A minibinder for DNA polymerase III subunit chi

The binder covered a surface made mostly of loops on DNA polymerase III subunit chi from Spiribacter. One part of that surface was hydrophobic, with a phenylalanine, an isoleucine and a proline in a loop and two tryptophans contributed by helices. Another part was largely acidic.

Target sequence: MPRIDFYILTGEGADARAQFCCTLAAQAWRDGIDSAIITPDEAAAVHLDALLWRFEPTSFIPHGRTPRGEDIPIIINPHAGPGQWLINLADTLPSDWAARERIAEVISADEPSRQAGRQRYRQYQQAGVKPRTHHID

Starting binder, 64 residues: SLRRDRRWFRYLARVLIRYIRRAASGDVSPDERAEIEALILAVLEVMEETIRRIRRLARRRRRR

Computed backbone of the complex, before any changes:
Amino acid sequence: MPRIDFYILTGEGADARAQFCCTLAAQAWRDGIDSAIITPDEAAAVHLDALLWRFEPTSFIPHGRTPRGEDIPIIINPHAGPGQWLINLADTLPSDWAARERIAEVISADEPSRQAGRQRYRQYQQAGVKPRTHHID
Amino acid sequence: SLRRDRRWFRYLARVLIRYIRRAASGDVSPDERAEIEALILAVLEVMEETIRRIRRLARRRRRR
């Protein structure tokens, strides 16, 4: 069963979630941990891909949208890549979530995000996992 | 690690090829071309550092 962390942001909306996701992905890369970033749709994946490209100028953190067998450590799409650290920007979970090593839930301050997050929190509890909560200022 | 640096080098090589092709395509303005060429140089600098690190780590592994 994965280690589950909820990151509760003070910022609102999809841009706040995307910005903090880049922070997590960059840290995972520096720690040698492959990550799979789940977006709600392909447009969000395209946006996040571009954001991570410019997030830390000249860092060239390896990322892509498709796992074409190229062994890329950060995969961004709606269907989840192979990485052991799942970073969730969608309102749903992939069917294999329980087999992942870690799940990061990124929750913006707006009520729709909070409500969707509470539903996933209950889902984790019903599966027998106790998430940890972190408040990010 | 040797695995991390090899993965990074392969990614940087793909990025480099993409930018070279774009700069050569004829679809870019002179200002845009200058920006792409600056990015190419930045990628090359990181690739150079990465391959030096790979060579050093590979030598250490052979001497164990």
């Amino acid at each position: 069963m994965p280690r589950i962390d909820f990151y509760i942001l003070t910022g609102e909306g999809a841009d706040a979630r995307a910005q903090f996701c880049c922070t997590l992905a960059a840290q995972a890369w520096r720690d040698g941990i492959d990550s799979a970033i789940i977006t709600p749709d392909e447009a969000a994946a395209v946006h996040l891909d571009a954001l991570l490209w410019r997030f830390e100028p000249t860092s060239f953190i390896p990322h892509g949208r498709t796992p074409r067998g190229e062994d890329i450590p950060i995969i961004i799409n709606p269907h989840a890549g192979p990485g052991q650290w799942l970073i969730n920007l969608a309102d749903t979970l992939p069917s294999d979530w329980a087999a992942r090593e870690r799940i990061a839930e990124v929750i913006s301050a707006d009520e729709p995000s909070r409500q969707a997050g509470r539903q996933r929190y209950r889902q984790y509890q019903q599966a027998g996992v106790k998430p940890r909560t972190h408040h990010i200022d | 690690s040797l695995r991390r640096d090899r993965r990074w080098f392969r990614y940087l090589a793909r990025v480099l090829i993409r930018y070279i092709r774009r700069a050569a395509s004829g679809d870019v303005s002179p200002d845009e071309r200058a920006e792409i060429e600056a990015l190419i140089l930045a990628v090359l600098e990181v690739m150079e550092e990465t391959i030096r690190r790979i060579r050093r780590l590979a030598r250490r592994r052979r001497r164990r």

Nothing here was measured: the structures were computed, and every effect on binding reflects how a structure prediction model judged the interface.

At the start, the binder's first helix lay against target Trp29, Trp53, Phe60 and Pro62 and reached the acidic Asp34, Glu70 and Asp71. Its second helix met target Thr58 and Phe60. In each round, a script made two mutations in the binder, always working from the best design so far.

Round 1 tried Asp27→Arg + Asp31→Glu, in the binder's loop and second helix, where neither residue had a lasting contact with the target. Predicted binding was essentially unchanged. The new side chains found no steady partner either, which probably explains the indifference, and the starting design was kept.

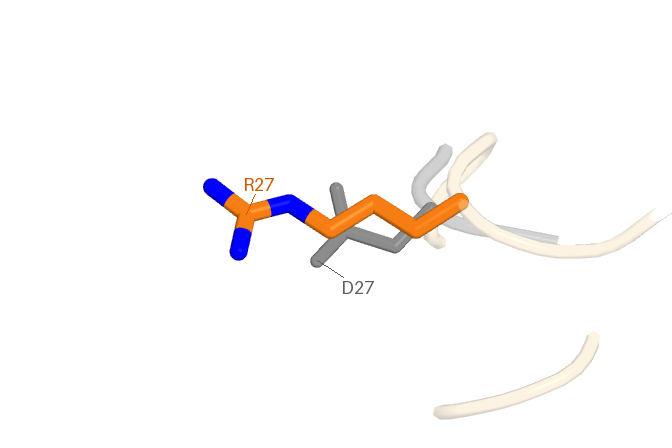
Asp27→Arg, with the old side chain gray and the new one orange; target residues, blue in close-ups, are too distant to appear here. These views use one predicted model apiece and draw its polar contacts as dashes; the discussion ignores those that don't recur across predictions.

Round 2 made Arg4→His + Tyr11→Trp in the first helix. Arg4 had rested on target Trp29 and hydrogen-bonded to its backbone, while Tyr11 had touched target Pro62. The variant ranked about level and was not retained. His4 kept the packing without the hydrogen bond. Trp11 spread across target Trp53, Ile61, Pro62, His63 and Ile72 and bonded to the Phe60 backbone, as binder Trp8 lost its own bond there. Gains and losses may have cancelled.

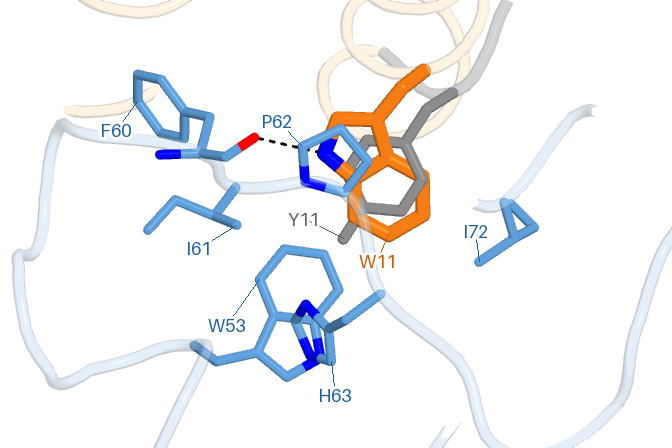
Tyr11→Trp with target Trp53, Phe60, Ile61, Pro62, His63 and Ile72.

In round 3, Arg3→Val + Tyr11→Ile replaced a first-helix arginine that grazed target Asp34 and Asp71, and the ring on target Pro62. Predicted affinity decreased sharply. The binder could not be placed reliably, so no contacts explain the result, although both new residues are beta-branched and less suited to a helix.

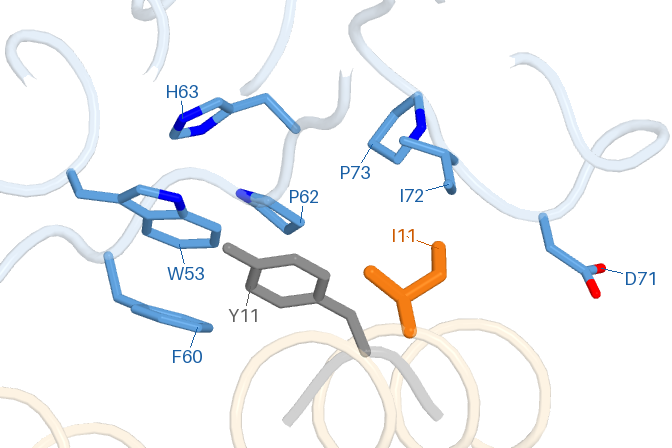
Tyr11→Ile with target Trp53, Phe60, Pro62 and His63.

Round 4 combined Arg4→Gln + Arg7→Met. Arg4 had lain on target Trp29. Arg7, a turn along, had formed salt bridges with target Asp34 and Asp71, bonded to the Asp71 backbone and touched Pro73. The variant ranked far lower and had no dependable pose. Removing positive charge beside an acidic patch was a plausible cause.

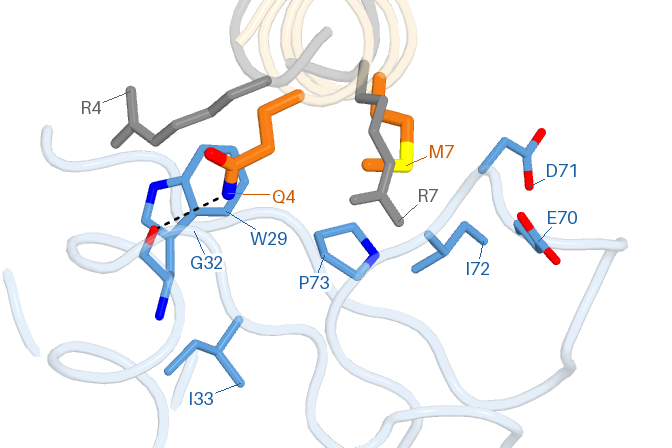
Arg4→Gln + Arg7→Met with target Trp29, Gly32, Glu70, Asp71 and Pro73.

Round 5 introduced Arg4→Leu + Val15→Ile, at first-helix positions facing target Trp29 and Trp53, respectively. Predicted binding was reduced. Ile15 still met Trp53, but Leu4 touched target Gly32 instead of Trp29, and binder Arg7 lost its salt bridge to target Asp71. These shifts may have contributed, though neither mutation was isolated.

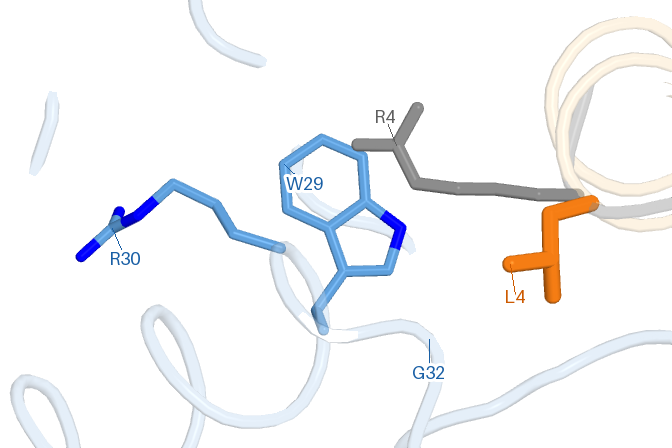
Arg4→Leu with target Trp29, Arg30 and Gly32.

Round 6, Arg7→Val + Leu12→Phe, changed the arginine bridging target Asp34 and Asp71 and a first-helix leucine against target Phe60. The pair was predicted to diminish binding greatly, and no trustworthy pose emerged. Valine cannot form salt bridges, and the larger ring may also have crowded Phe60.

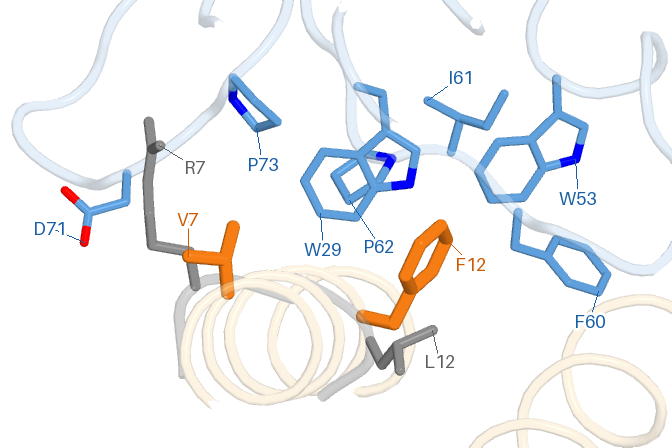
Arg7→Val + Leu12→Phe with target Trp53, Phe60, Pro62, Asp71 and Pro73.

Round 7 brought Arg3→Lys + Tyr11→Leu, altering the glancing contact with the target's aspartates and the packing on its Pro62. Predicted affinity fell steeply, and the binder's placement became uncertain. Since lysine preserved the charge, losing the aromatic ring seemed the likelier cause.

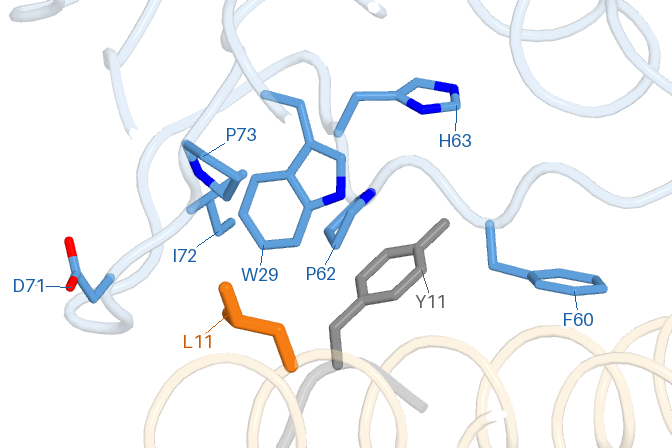
Tyr11→Leu with target Trp29, Phe60, Pro62 and His63.

In round 8, Arg7→Tyr + Arg14→Lys replaced the partner of target Asp34 and Asp71 and a first-helix arginine paired with target Glu70. The design ranked much lower. Lys14 kept its salt bridge, whereas Tyr7 lay against target Pro62, Asp71 and Pro73 without the former salt bridges or backbone bond. Packing apparently did not make up for lost charge pairing.

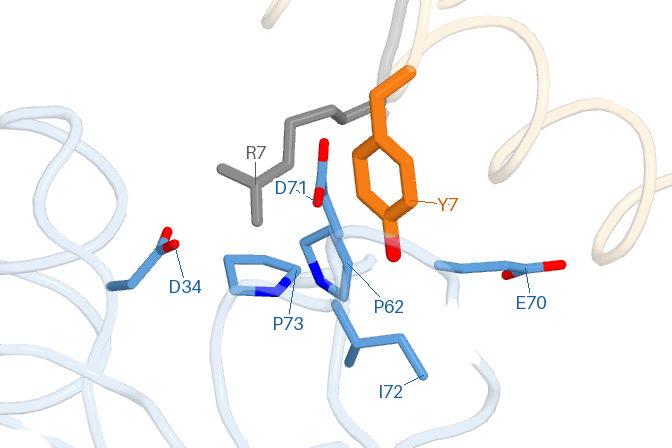
Arg7→Tyr with target Asp34, Pro62, Asp71 and Pro73.

Round 9 applied Arg4→Glu + Arg14→Leu to the arginines on target Trp29 and Glu70. Predicted binding was greatly reduced, with no reliable model of the complex. Removing two positive charges and adding a negative one probably suited the acidic surface poorly.

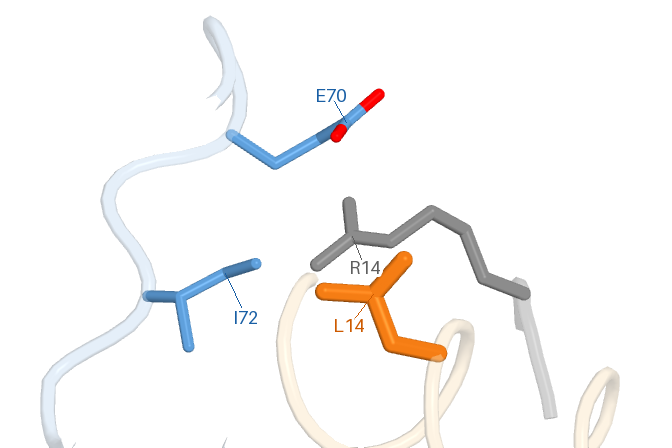
Arg14→Leu with target Glu70 and Ile72.

Round 10 tested Arg7→Gly + Val43→Glu. Arg7 had held the target's two aspartates, and Val43, in the second helix, had touched target Phe60. The variant ranked far lower and could not be positioned with confidence. Either mutation could have been responsible, since glycine gives up the salt bridges and loosens helices, while glutamate brings charge to a hydrophobic contact.

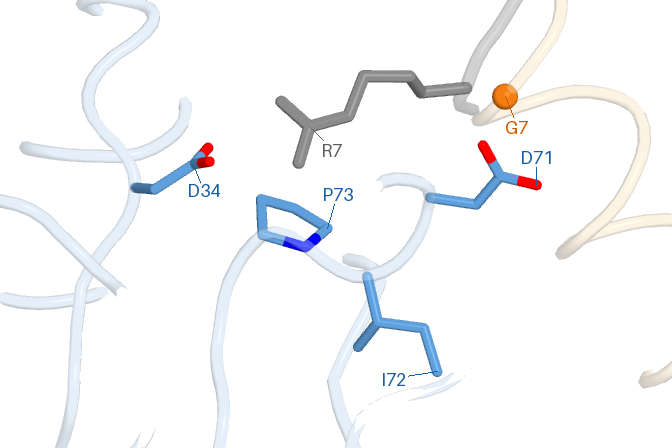
Arg7→Gly with target Asp34, Asp71, Ile72 and Pro73.

Round 11 paired Arg14→His + Leu39→Phe, changing the partner of target Glu70 and a second-helix leucine that just brushed target Phe60. Predicted affinity decreased greatly. Without a credible pose, a lost salt bridge and excess bulk near Phe60 remained only guesses.

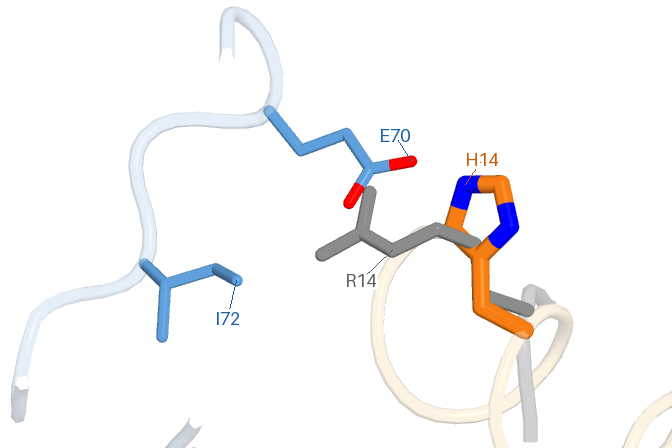
Arg14→His with target Glu70 and Ile72.

In round 12, Tyr11→Arg + Val43→Ile altered residues lying on target Pro62 and Phe60, respectively. Predicted binding was much reduced, and the pose was uncertain. Exchanging a ring for a flexible, charged chain was the more drastic change and perhaps the costlier. The starting sequence remained the best design so far.

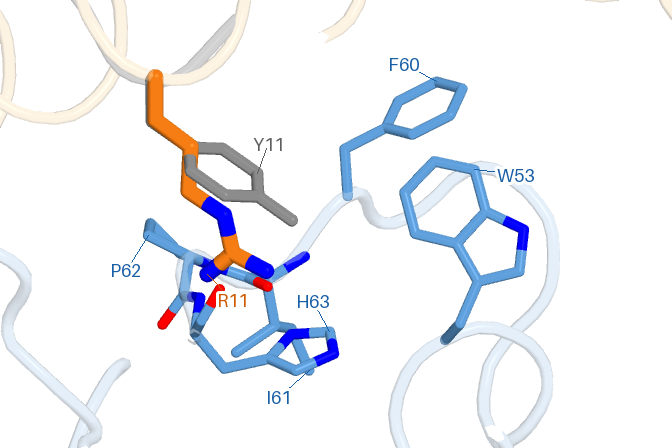
Tyr11→Arg, laid onto the earlier design's pose, with target Trp53, Phe60, Ile61, Pro62 and His63.

Round 13 made Trp8→Tyr + Tyr11→Trp. In the first helix, Trp8 had touched target Trp29 and Pro62 and bonded to the Phe60 backbone, while Tyr11 had met only Pro62. The variant ranked higher and became the best design so far. Tyr8 preserved those interactions, and Trp11 covered target Trp53, Phe60, Ile61 and Pro62 and bonded to the His63 backbone. Binder Arg3 gained a salt bridge to target Glu70, while Arg7 lost the one to Asp71. Because Trp11 had brought no net gain in round 2, the smaller ring at position 8 may have helped accommodate it.

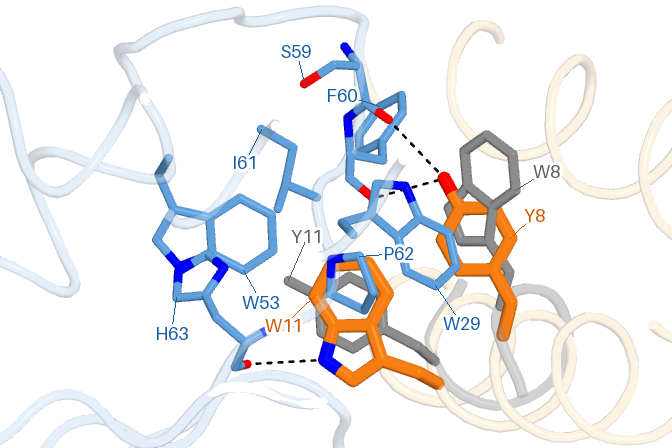
Trp8→Tyr + Tyr11→Trp with target Trp29, Trp53, Phe60, Ile61, Pro62 and His63.

Round 14 tried Arg4→His + Val46→Leu, at the contact with target Trp29 and a second-helix contact with target Phe60. The pair was predicted to boost binding, and both mutations were carried forward. His4 stayed on Trp29 without the backbone bond, and Leu46 reached target Ser59 as well as Phe60. The hydrogen bond from binder Trp11 moved to the Phe60 backbone. Leucine's longer reach may have improved packing against the loop, although its share could not be separated from histidine's.

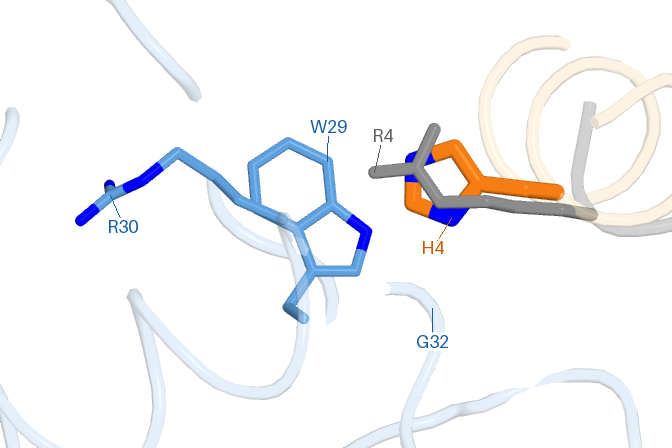
Arg4→His with target Trp29, Arg30 and Gly32.

Round 15, Tyr19→Phe + Val43→Leu, changed one residue on each helix, both then touching target Phe60. Predicted binding was about the same, so neither was kept. Both replacements still met Phe60, suggesting some tolerance there for conservative hydrophobic exchanges.

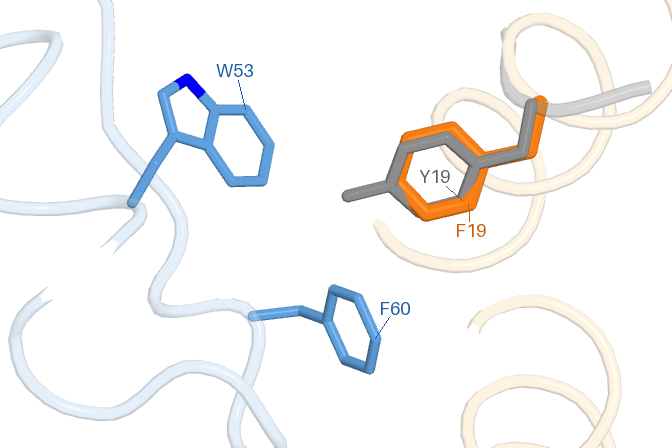
Tyr19→Phe with target Trp53 and Phe60.

Round 16 introduced Arg7→His + Leu46→Asn. By then Arg7 paired with target Asp34, bonded to the Glu70 backbone and touched Pro73, while Leu46 lay on target Ser59 and Phe60. Predicted affinity decreased. His7 bonded to the backbone of target Asp71, and Asn46 to that of target Thr58. These bonds apparently did not repay the lost salt bridge and hydrophobic packing.

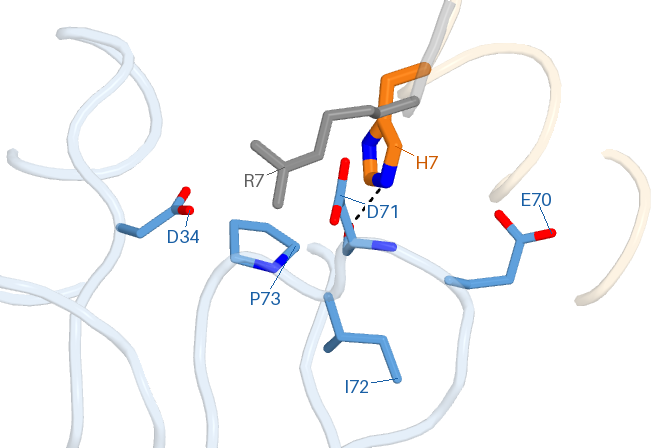
Arg7→His with target Asp34, Glu70, Asp71 and Pro73.

In round 17, Trp11→Thr + Leu39→Phe replaced the indole spanning target Trp53 and Ile61 through His63, and a leucine now resting on target Phe60. The variant ranked far lower, with no convincing placement. Threonine was probably too small to stand in for the indole, though Phe39, also present in round 11, may have shared the blame.

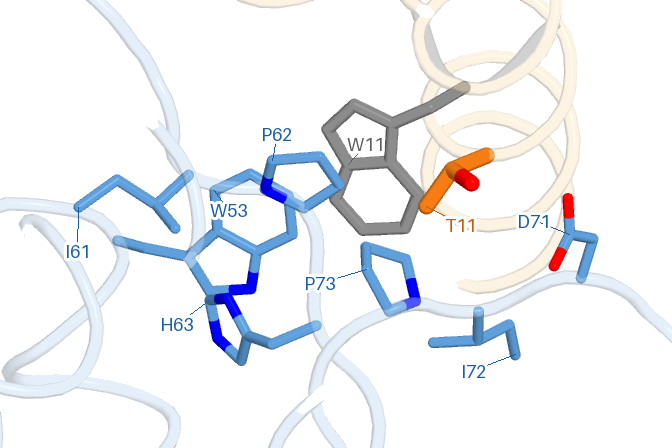
Trp11→Thr with target Trp53, Ile61, Pro62 and His63.

Round 18 combined Arg7→His + Arg14→Asp. Arg7 had paired with target Asp34, while Arg14 now sat against the like-charged target Arg68. Predicted binding was greatly reduced. His7 touched target Pro62 and Asp71 and bonded to the latter's backbone, but formed no salt bridge. Asp14 found no steady partner, even in Arg68. The surface's overall acidity probably mattered more than that one positive charge.

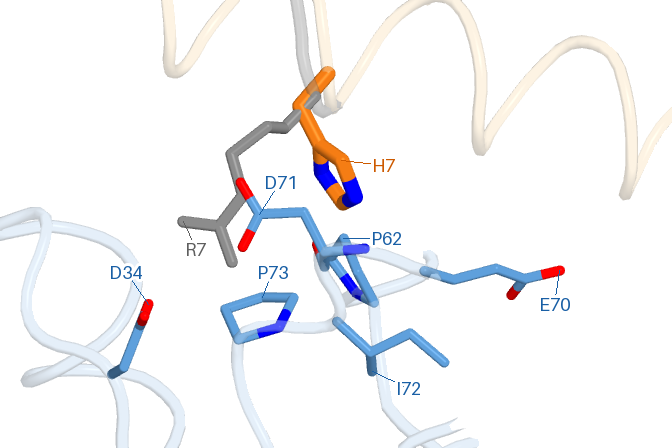
Arg7→His with target Asp34, Pro62, Glu70 and Asp71.

Round 19 made His4→Leu + Arg10→Asn in the first helix, where His4 had touched target Trp29 and Arg10 had paired with target Asp71. Predicted affinity was roughly unchanged, and the pair was not adopted. Leu4 met target Gly32, Asn10 made no lasting contact, and binder Arg3 lost its bridge to target Glu70. Those two salt bridges therefore seemed dispensable.

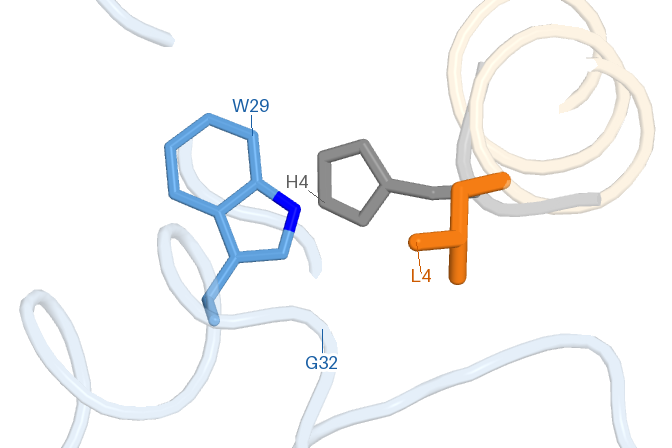
His4→Leu with target Trp29 and Gly32.

The best design overall came from round 14 and carried Arg4→His + Trp8→Tyr + Tyr11→Trp + Val46→Leu. It ranked far higher than the start, and its interface was predicted with confidence.

Final sequence: SLRHDRRYFRWLARVLIRYIRRAASGDVSPDERAEIEALILAVLELMEETIRRIRRLARRRRRR

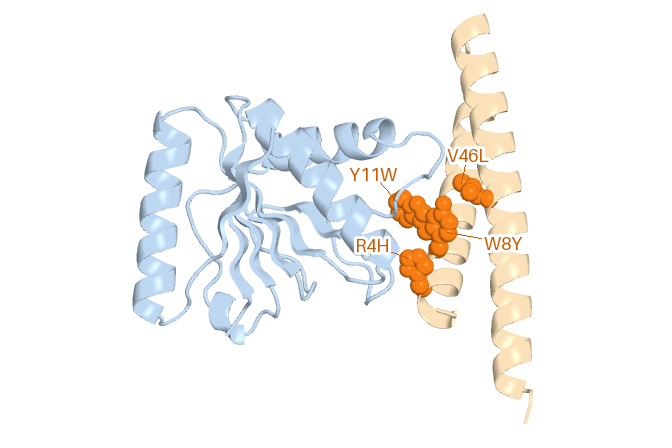
The whole final complex, with the target pale blue, the binder pale orange and the side chains that differ from the start as orange spheres.

The predictions favor a binder that surrounds target Phe60 with hydrophobic side chains from both helices, here Leu12, Val15, Tyr19, Leu39, Ala42, Val43 and Leu46. They also favor an aromatic residue at binder position 11, preferably tryptophan together with tyrosine at 8. In the final model, Trp11 covered target Trp53 and Ile61 through His63, Tyr8 met target Trp29 and Pro62, and both hydrogen-bonded to the loop's backbone. At the acidic patch they favor binder Arg7, paired with target Asp34, since every variant lacking it ranked lower. Binder positions 4 and 10 appeared more forgiving.

Because mutations came in pairs, the things to avoid are inferences. The predictions argue against a nonaromatic residue at binder position 11, polar side chains at 43 or 46, phenylalanine at 12 or 39, and acidic residues on the target-facing side of the first helix.